# Editing a minibinder against a DUF982 protein

The target is a DUF982 domain-containing protein from Rhizobiaceae.

Target sequence: MASVITILFSSRWRRSVNVGTDDLLSLQIRGPADAIRHMRENFRCKSGPTYWHAFELCHAAVRGELQTEFARAPFVAACAEDDAVARGG

Starting binder: MKELSTLKRKLRLYKGDKPLDKIVDTTAKVYEDGDKILVELTAFGKSVTLVFENMDEAEFYLELIGQSLVNDGKIQRVSESQLENLFKNV

This is the structural model for those sequences.
Amino acid sequence: MASVITILFSSRWRRSVNVGTDDLLSLQIRGPADAIRHMRENFRCKSGPTYWHAFELCHAAVRGELQTEFARAPFVAACAEDDAVARGG
Amino acid sequence: MKELSTLKRKLRLYKGDKPLDKIVDTTAKVYEDGDKILVELTAFGKSVTLVFENMDEAEFYLELIGQSLVNDGKIQRVSESQLENLFKNV
């Protein structure tokens, strides 16, 4: 049995997630692959259960194991937590 | 189908932030097939083929699973779940 996995980097959420509070510097995260890249490159705190939950679900979506839309809310929660850390620090 | 590279890595498995007492030998053979990039990944005595639309996507995903194209000689890390889930149907 051939085991082939297509990695789905082009998948998009119905509504993008805008990160950042400055319109000139805000980023539009359009799907799970964008989310993984953003979490890896731009998050100030890459730890804790909320972060890793979003990480796992975005990866599952990219592998086609989770419907793309189901990874959005976990990512939004991770963003909110990361924003709170930035404001607290 | 044109073979582009072969990557051999030792990876330490992680669960979240916690290193596990597990190191896995891996081989990734990277091919160009038409407009797509294929990676034949071998680990746990099993093989799986990953298909990407282009080399940039392949490189990014390979970095996520500890298969960086730049080898610094150190044992790389990878999420246990992310590596194992690639082989769960093999």
């Amino acid at each position: 049995m051939a085991s082939v996995i297509t990695i789905l980097f082009s998948s998009r959420w119905r509504r993008s997630v805008n990160v950042g509070t400055d319109d000139l510097l805000s980023l539009q995260i359009r799907g799970p692959a964008d989310a993984i890249r953003h979490m890896r490159e731009n998050f100030r705190c890459k730890s804790g259960p909320t972060y890793w939950h979003a990480f796992e679900l975005c990866h599952a979506a990219v592998r086609g194991e989770l419907q793309t839309e189901f990874a959005r809310a976990p990512f939004v929660a991770a963003c909110a937590e990361d924003d709170a850390v930035a404001r607290g620090g | 189908m044109k073979e582009l590279s072969t990557l051999k890595r030792k990876l330490r498995l992680y669960k979240g932030d916690k290193p596990l007492d597990k190191i896995v030998d891996t081989t990734a053979k990277v091919y160009e097939d038409g407009d797509k990039i294929l990676v034949e990944l071998t680990a746990f005595g099993k093989s799986v083929t990953l298909v990407f639309e282009n080399m940039d996507e392949a490189e990014f995903y390979l970095e996520l699973i500890g298969q960086s194209l730049v080898n610094d000689g150190k044992i790389q890390r990878v999420s246990e779940s992310q590596l194992e889930n690639l082989f769960k149907n093999v």

All structures and binding changes here are computed predictions, not measurements.

## 1. L50P

Can I order L50P without worrying about losing binding?

Result: No, binding is predicted to drop. L50 lies in the binder strand that pairs with a target strand, its side chain against target I5. Proline touches I5 and I7, but binder V51 loses its backbone hydrogen bond to I7. With no amide hydrogen and a rigid ring, proline probably distorts the pairing.

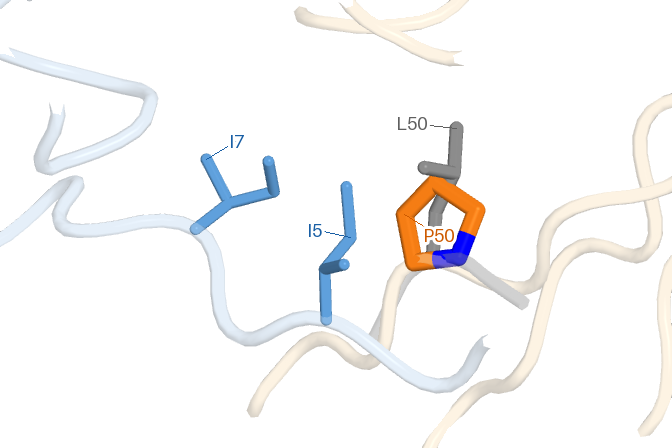
L50P beside target I5 and I7, with the old side chain gray, the new one orange and target residues blue. These views use one predicted model apiece and draw its polar contacts as dashes; the text counts only contacts that most of the models share.

## 2. V48P and S79P

How does binding shift, if at all, with V48P and S79P?

Result: The prediction shifts downward. Binder V48 rests against target S3 and I5, which proline only grazes. Position 79, in another binder strand, trades target F55 for W52, and binder Q82 loses hydrogen bonds to target E56 and R63. Either proline could be disturbing its strand.

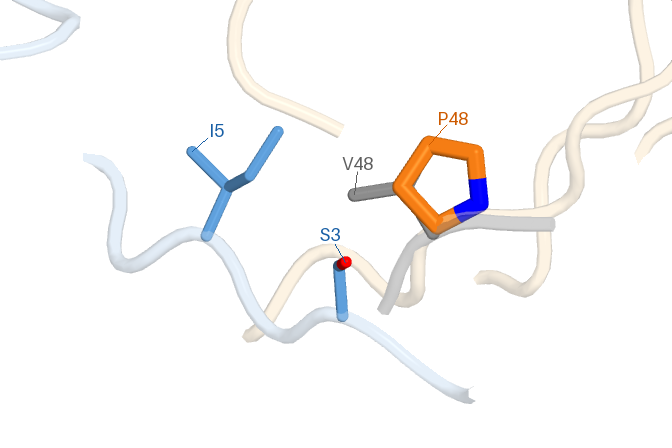
V48P beside target S3 and I5.

## 3. Y61H

Consider Y61H. Does it raise, lower or preserve binding?

Result: It is predicted to preserve it. In the binder's first helix, Y61 covers target I7 and F9. Histidine keeps F9, gives up I7 and hydrogen-bonds to target H59, while binder Q82 loses its hydrogen bonds to the target. Gains and losses may offset each other. The starting binder remains the best design so far.

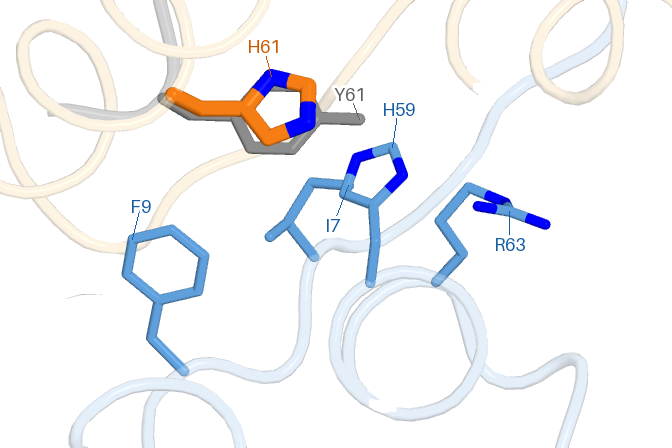
Y61H with target I7, F9, H59 and R63.

## 4. L86W and V90K

If L86W and V90K went in, would the complex be more or less stable?

Result: Less stable, as modelled. L86, in the binder's second helix, nestles against target I5 and R63, while terminal V90 brushes target S3. The variant cannot be placed reliably on the target, so its contacts are unknown. Tryptophan may be too bulky, but the lysine could also matter.

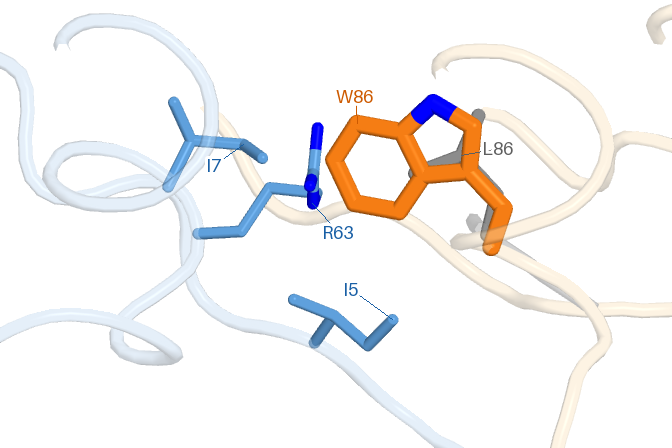
L86W near target I5, I7 and R63.

## 5. F60V and N89M

How would you characterise the effect of F60V and N89M?

Result: Unfavourable: predicted binding suffers. Valine at binder position 60, in the first helix, still meets target F9 and R37, though with less surface than phenylalanine offers. Binder position 89 makes no lasting contact either way, but neighbouring K88 loses its salt bridge to target E65. Either edit could be responsible.

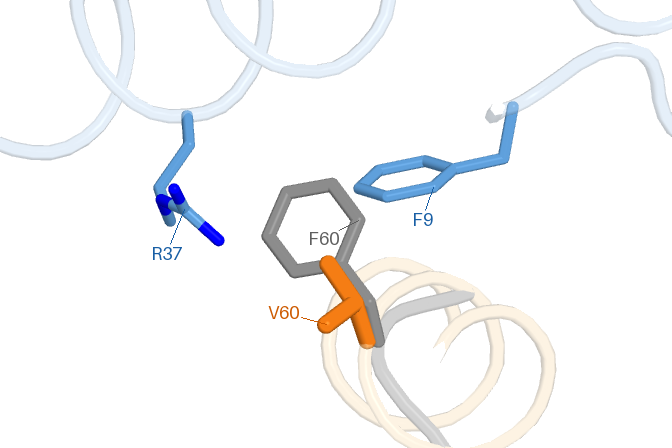
F60V beside target F9 and R37, with the old binder laid onto the new pose.

## 6. V70D

Does V70D improve binding, or is it a liability?

Result: Neither; it is predicted to be neutral. This binder loop position stays clear of the target as valine or aspartate, which probably explains why the added charge matters little. The edit is not kept.

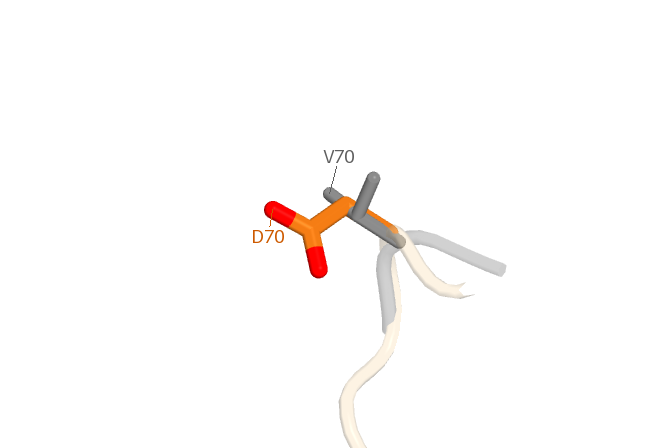
V70D, with no target residue close enough to draw.

## 7. F60Y

Can I order F60Y without risking binding?

Result: Yes, predicted binding improves. Tyrosine keeps the aromatic ring against target F9 and R37 and adds a hydroxyl, which may suit the charged surroundings. The only new contact brings binder K88 near the like-charged target R63, so the contacts do not explain the gain. F60Y is carried forward.

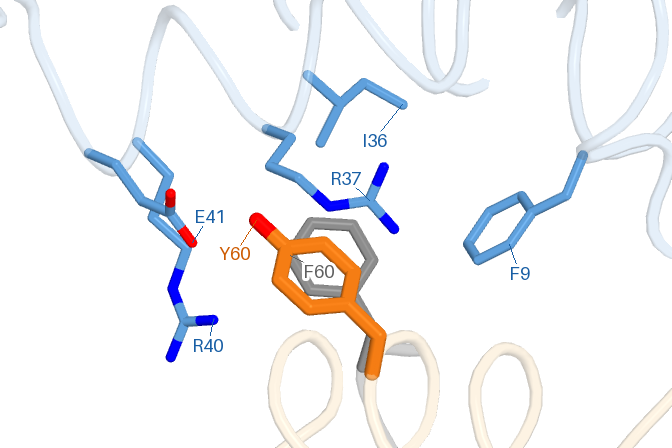
F60Y with target F9, I36, R37, R40 and E41.

## 8. T49W and V51L

Could you tell me how binding shifts with T49W and V51L?

Result: It hardly shifts in the prediction. Both binder strand positions keep their backbone hydrogen bonds, 49 with target S3 and I5, and 51 with I5 and I7. Tryptophan also touches target V4. Pairing through the backbone plausibly leaves these side chains free to vary. Neither edit is kept.

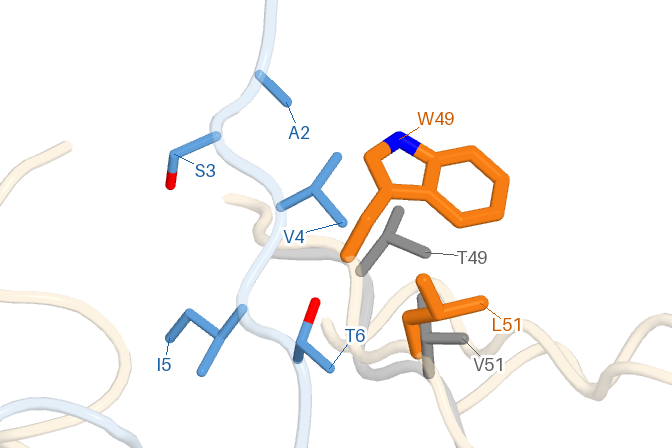
T49W and V51L along target A2, S3, V4, I5 and T6.

## 9. E57D

Consider E57D. Does it raise, lower or preserve binding?

Result: It raises predicted binding. In the binder's first helix, aspartate keeps both glutamate's charge and its contact with target F9. Binder E53, in the preceding loop, gains a hydrogen bond to target S10, so the shorter side chain may let this region settle closer. E57D joins F60Y in the best design so far.

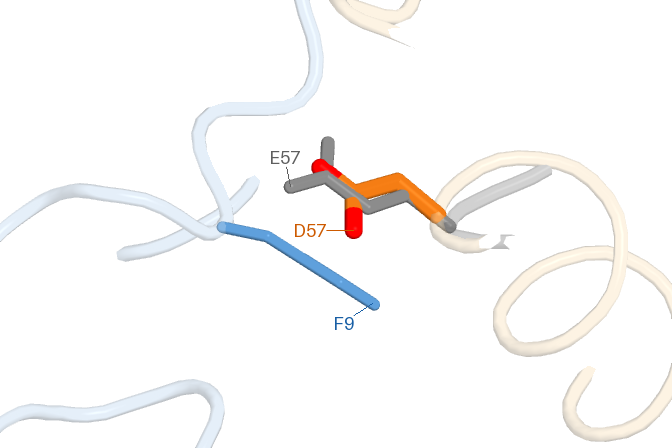
E57D beside target F9.

## 10. T49S

With T49S, would the complex be more or less stable?

Result: About equally stable, as computed. Serine keeps the binder's backbone hydrogen bonds to target S3 and I5 and touches V4. Threonine's methyl group seems dispensable, but the edit is not adopted here.

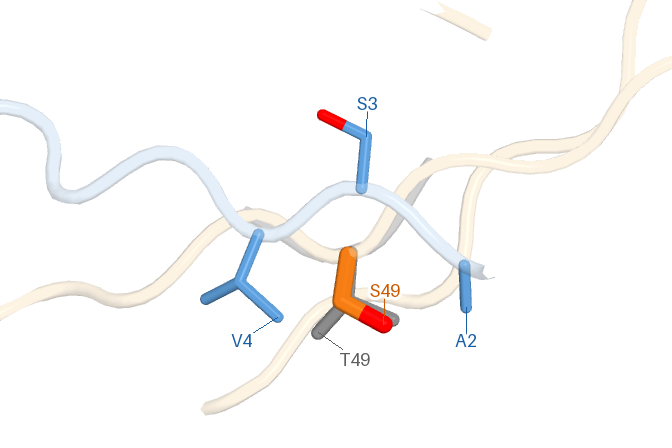
T49S beside target A2, S3 and V4.

## 11. D57E and L64K

What is the effect of D57E and L64K on binding?

Result: Strongly unfavourable in the prediction, with no dependable placement on the target. Binder D57 lies against target F9, and L64, further along the helix, against target I36, R40 and H59. Only L64K separates this variant from variant 7, which did dock, so lysine is the likely main cause. It would put a positive charge beside hydrophobic I36 and positive R40.

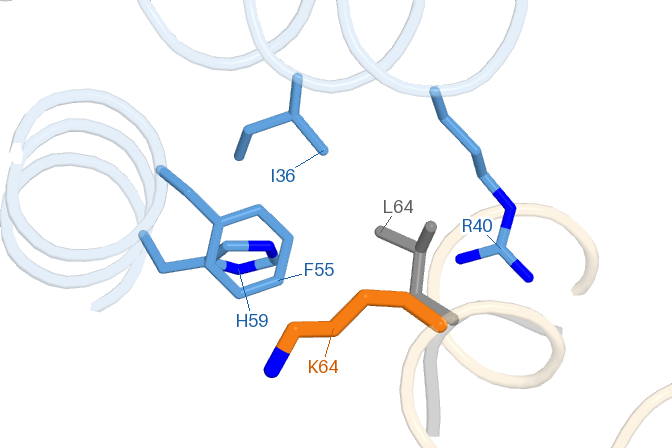
L64K near target I36, R40, F55 and H59.

## 12. Q82V and K88N

Do Q82V and K88N improve binding, or are they a liability?

Result: Together they are a large predicted liability. From the binder's second helix, Q82 touches target F55 and hydrogen-bonds to E56, H59 and R63. Valine cannot make those bonds and retains only a contact with H59. Asparagine forfeits binder K88's salt bridge to target E65, and binder S79 leaves F55. The polar losses probably matter, though each edit's share is unknown.

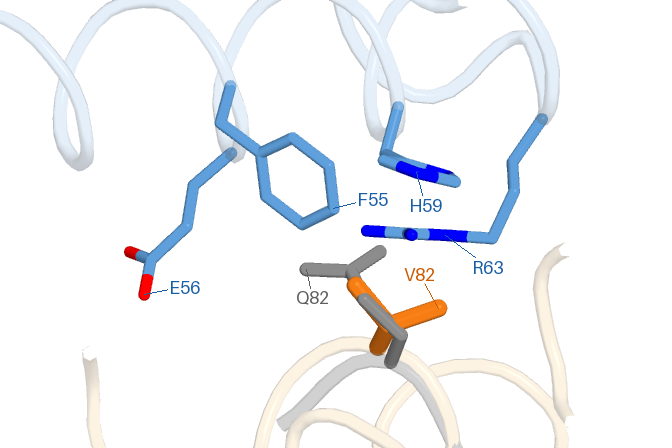
Q82V with target F55, E56, H59 and R63.

## 13. D57T

Can I order D57T and count on keeping binding?

Result: No, predicted binding drops sharply. Threonine still touches target F9, but contacts rearrange elsewhere. Binder L64 moves from target H59 to F9, binder Q82 loses its hydrogen bond to H59, and binder L86 leaves target I5. Unlike aspartate and glutamate, threonine is uncharged and branched next to the backbone, which may unsettle the helix.

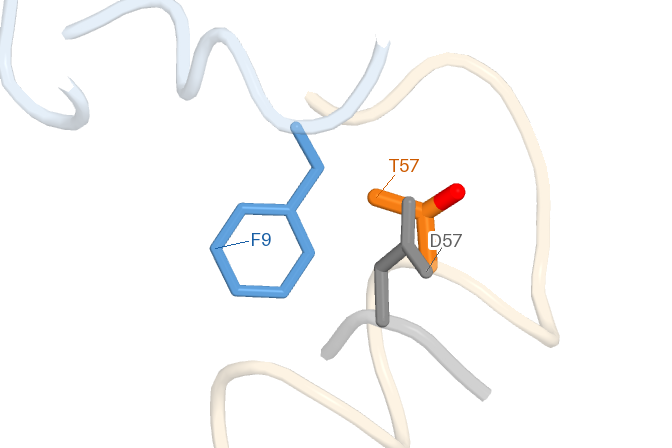
D57T beside target F9.

## 14. D17N and T49S

How does binding shift, if at all, with D17N and T49S?

Result: The prediction shifts upward. Binder loop residue D17 only skims target S47 and W52, whereas asparagine hydrogen-bonds to the backbone of target K46. S49 preserves the strand pairing and touches target V4, while binder E63 loses its salt bridge to target R40. Since T49S alone is neutral, the gain probably comes from asparagine, whose amide can donate a hydrogen bond as aspartate cannot. Both edits are carried forward.

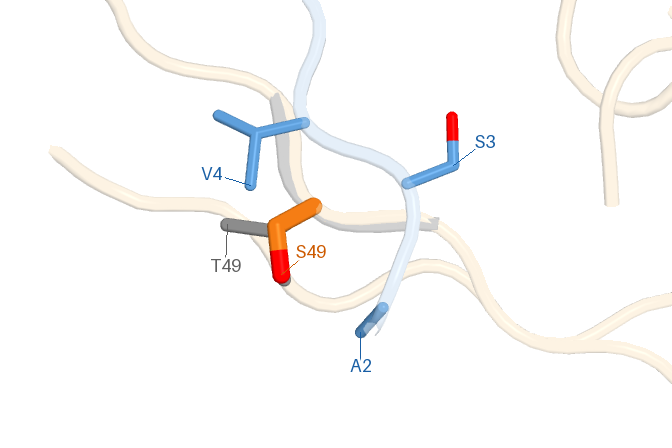
T49S with target A2, S3 and V4.

## 15. E63H and L86F

Consider E63H and L86F. Do they raise, lower or preserve binding?

Result: They lower predicted binding greatly. Histidine drops binder E63's faint contact with target R40. Phenylalanine keeps binder L86's contacts with target I5 and R63, but binder Q82 loses its hydrogen bond to target H59. The ring might push the second helix out of place, although neither edit is tested alone.

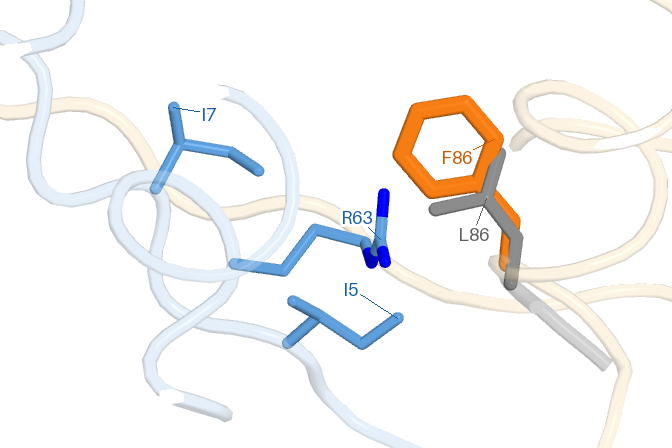
L86F with target I5, I7 and R63.

## 16. N17Y

If N17Y went in, would the complex be more or less stable?

Result: Much less stable, as modelled. Tyrosine leans on target S47 and gives up the hydrogen bond to the target K46 backbone. Binder Y60 also loses a hydrogen bond to target E41 that is present in the best design so far, and binder L64 leaves target H59. The large ring may displace the binder.

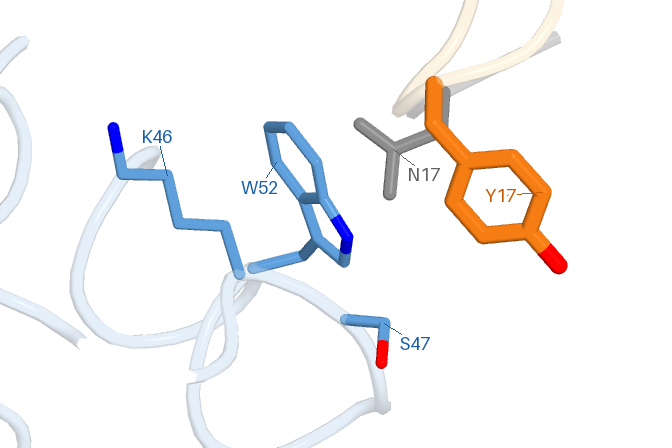
N17Y near target K46, S47 and W52.

## The best design

Variant 14 is the best overall, combining D17N, T49S, E57D and F60Y. It is predicted to bind far better than the start, with a confidently modelled interface.

Final binder: MKELSTLKRKLRLYKGNKPLDKIVDTTAKVYEDGDKILVELTAFGKSVSLVFENMDDAEYYLELIGQSLVNDGKIQRVSESQLENLFKNV

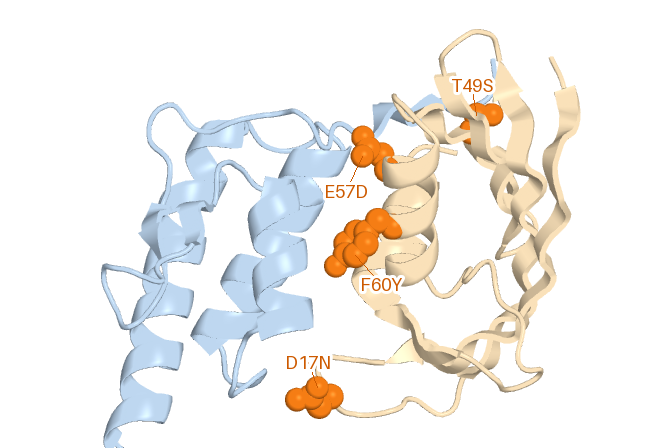
The final complex, with the target pale blue, the binder pale orange and side chains that differ from the start as orange spheres.

## What this target wants

The predictions favor a binder strand paired with target S3, I5 and I7. Binder positions 49 and 51 supply backbone hydrogen bonds and tolerate the side chains tried, while L50 and F52 cover target I5 and I7. Variants with proline in a strand fare worse.

In the binder's first helix, they favor aspartate at 57 by target F9, tyrosine at 60 by target F9, R37 and E41, and leucine at 64 by target I36, R40 and H59. Position 61 accepts tyrosine or histidine. Threonine at 57 and lysine at 64 are best avoided. In the binder loop at 17, asparagine suits the target K46 backbone, whereas tyrosine is costly.

Evidence for the binder's second helix comes from paired edits and is less certain. It favors keeping polar Q82 against target E56, H59 and R63, K88 opposite target E65, and leucine rather than an aromatic residue at 86.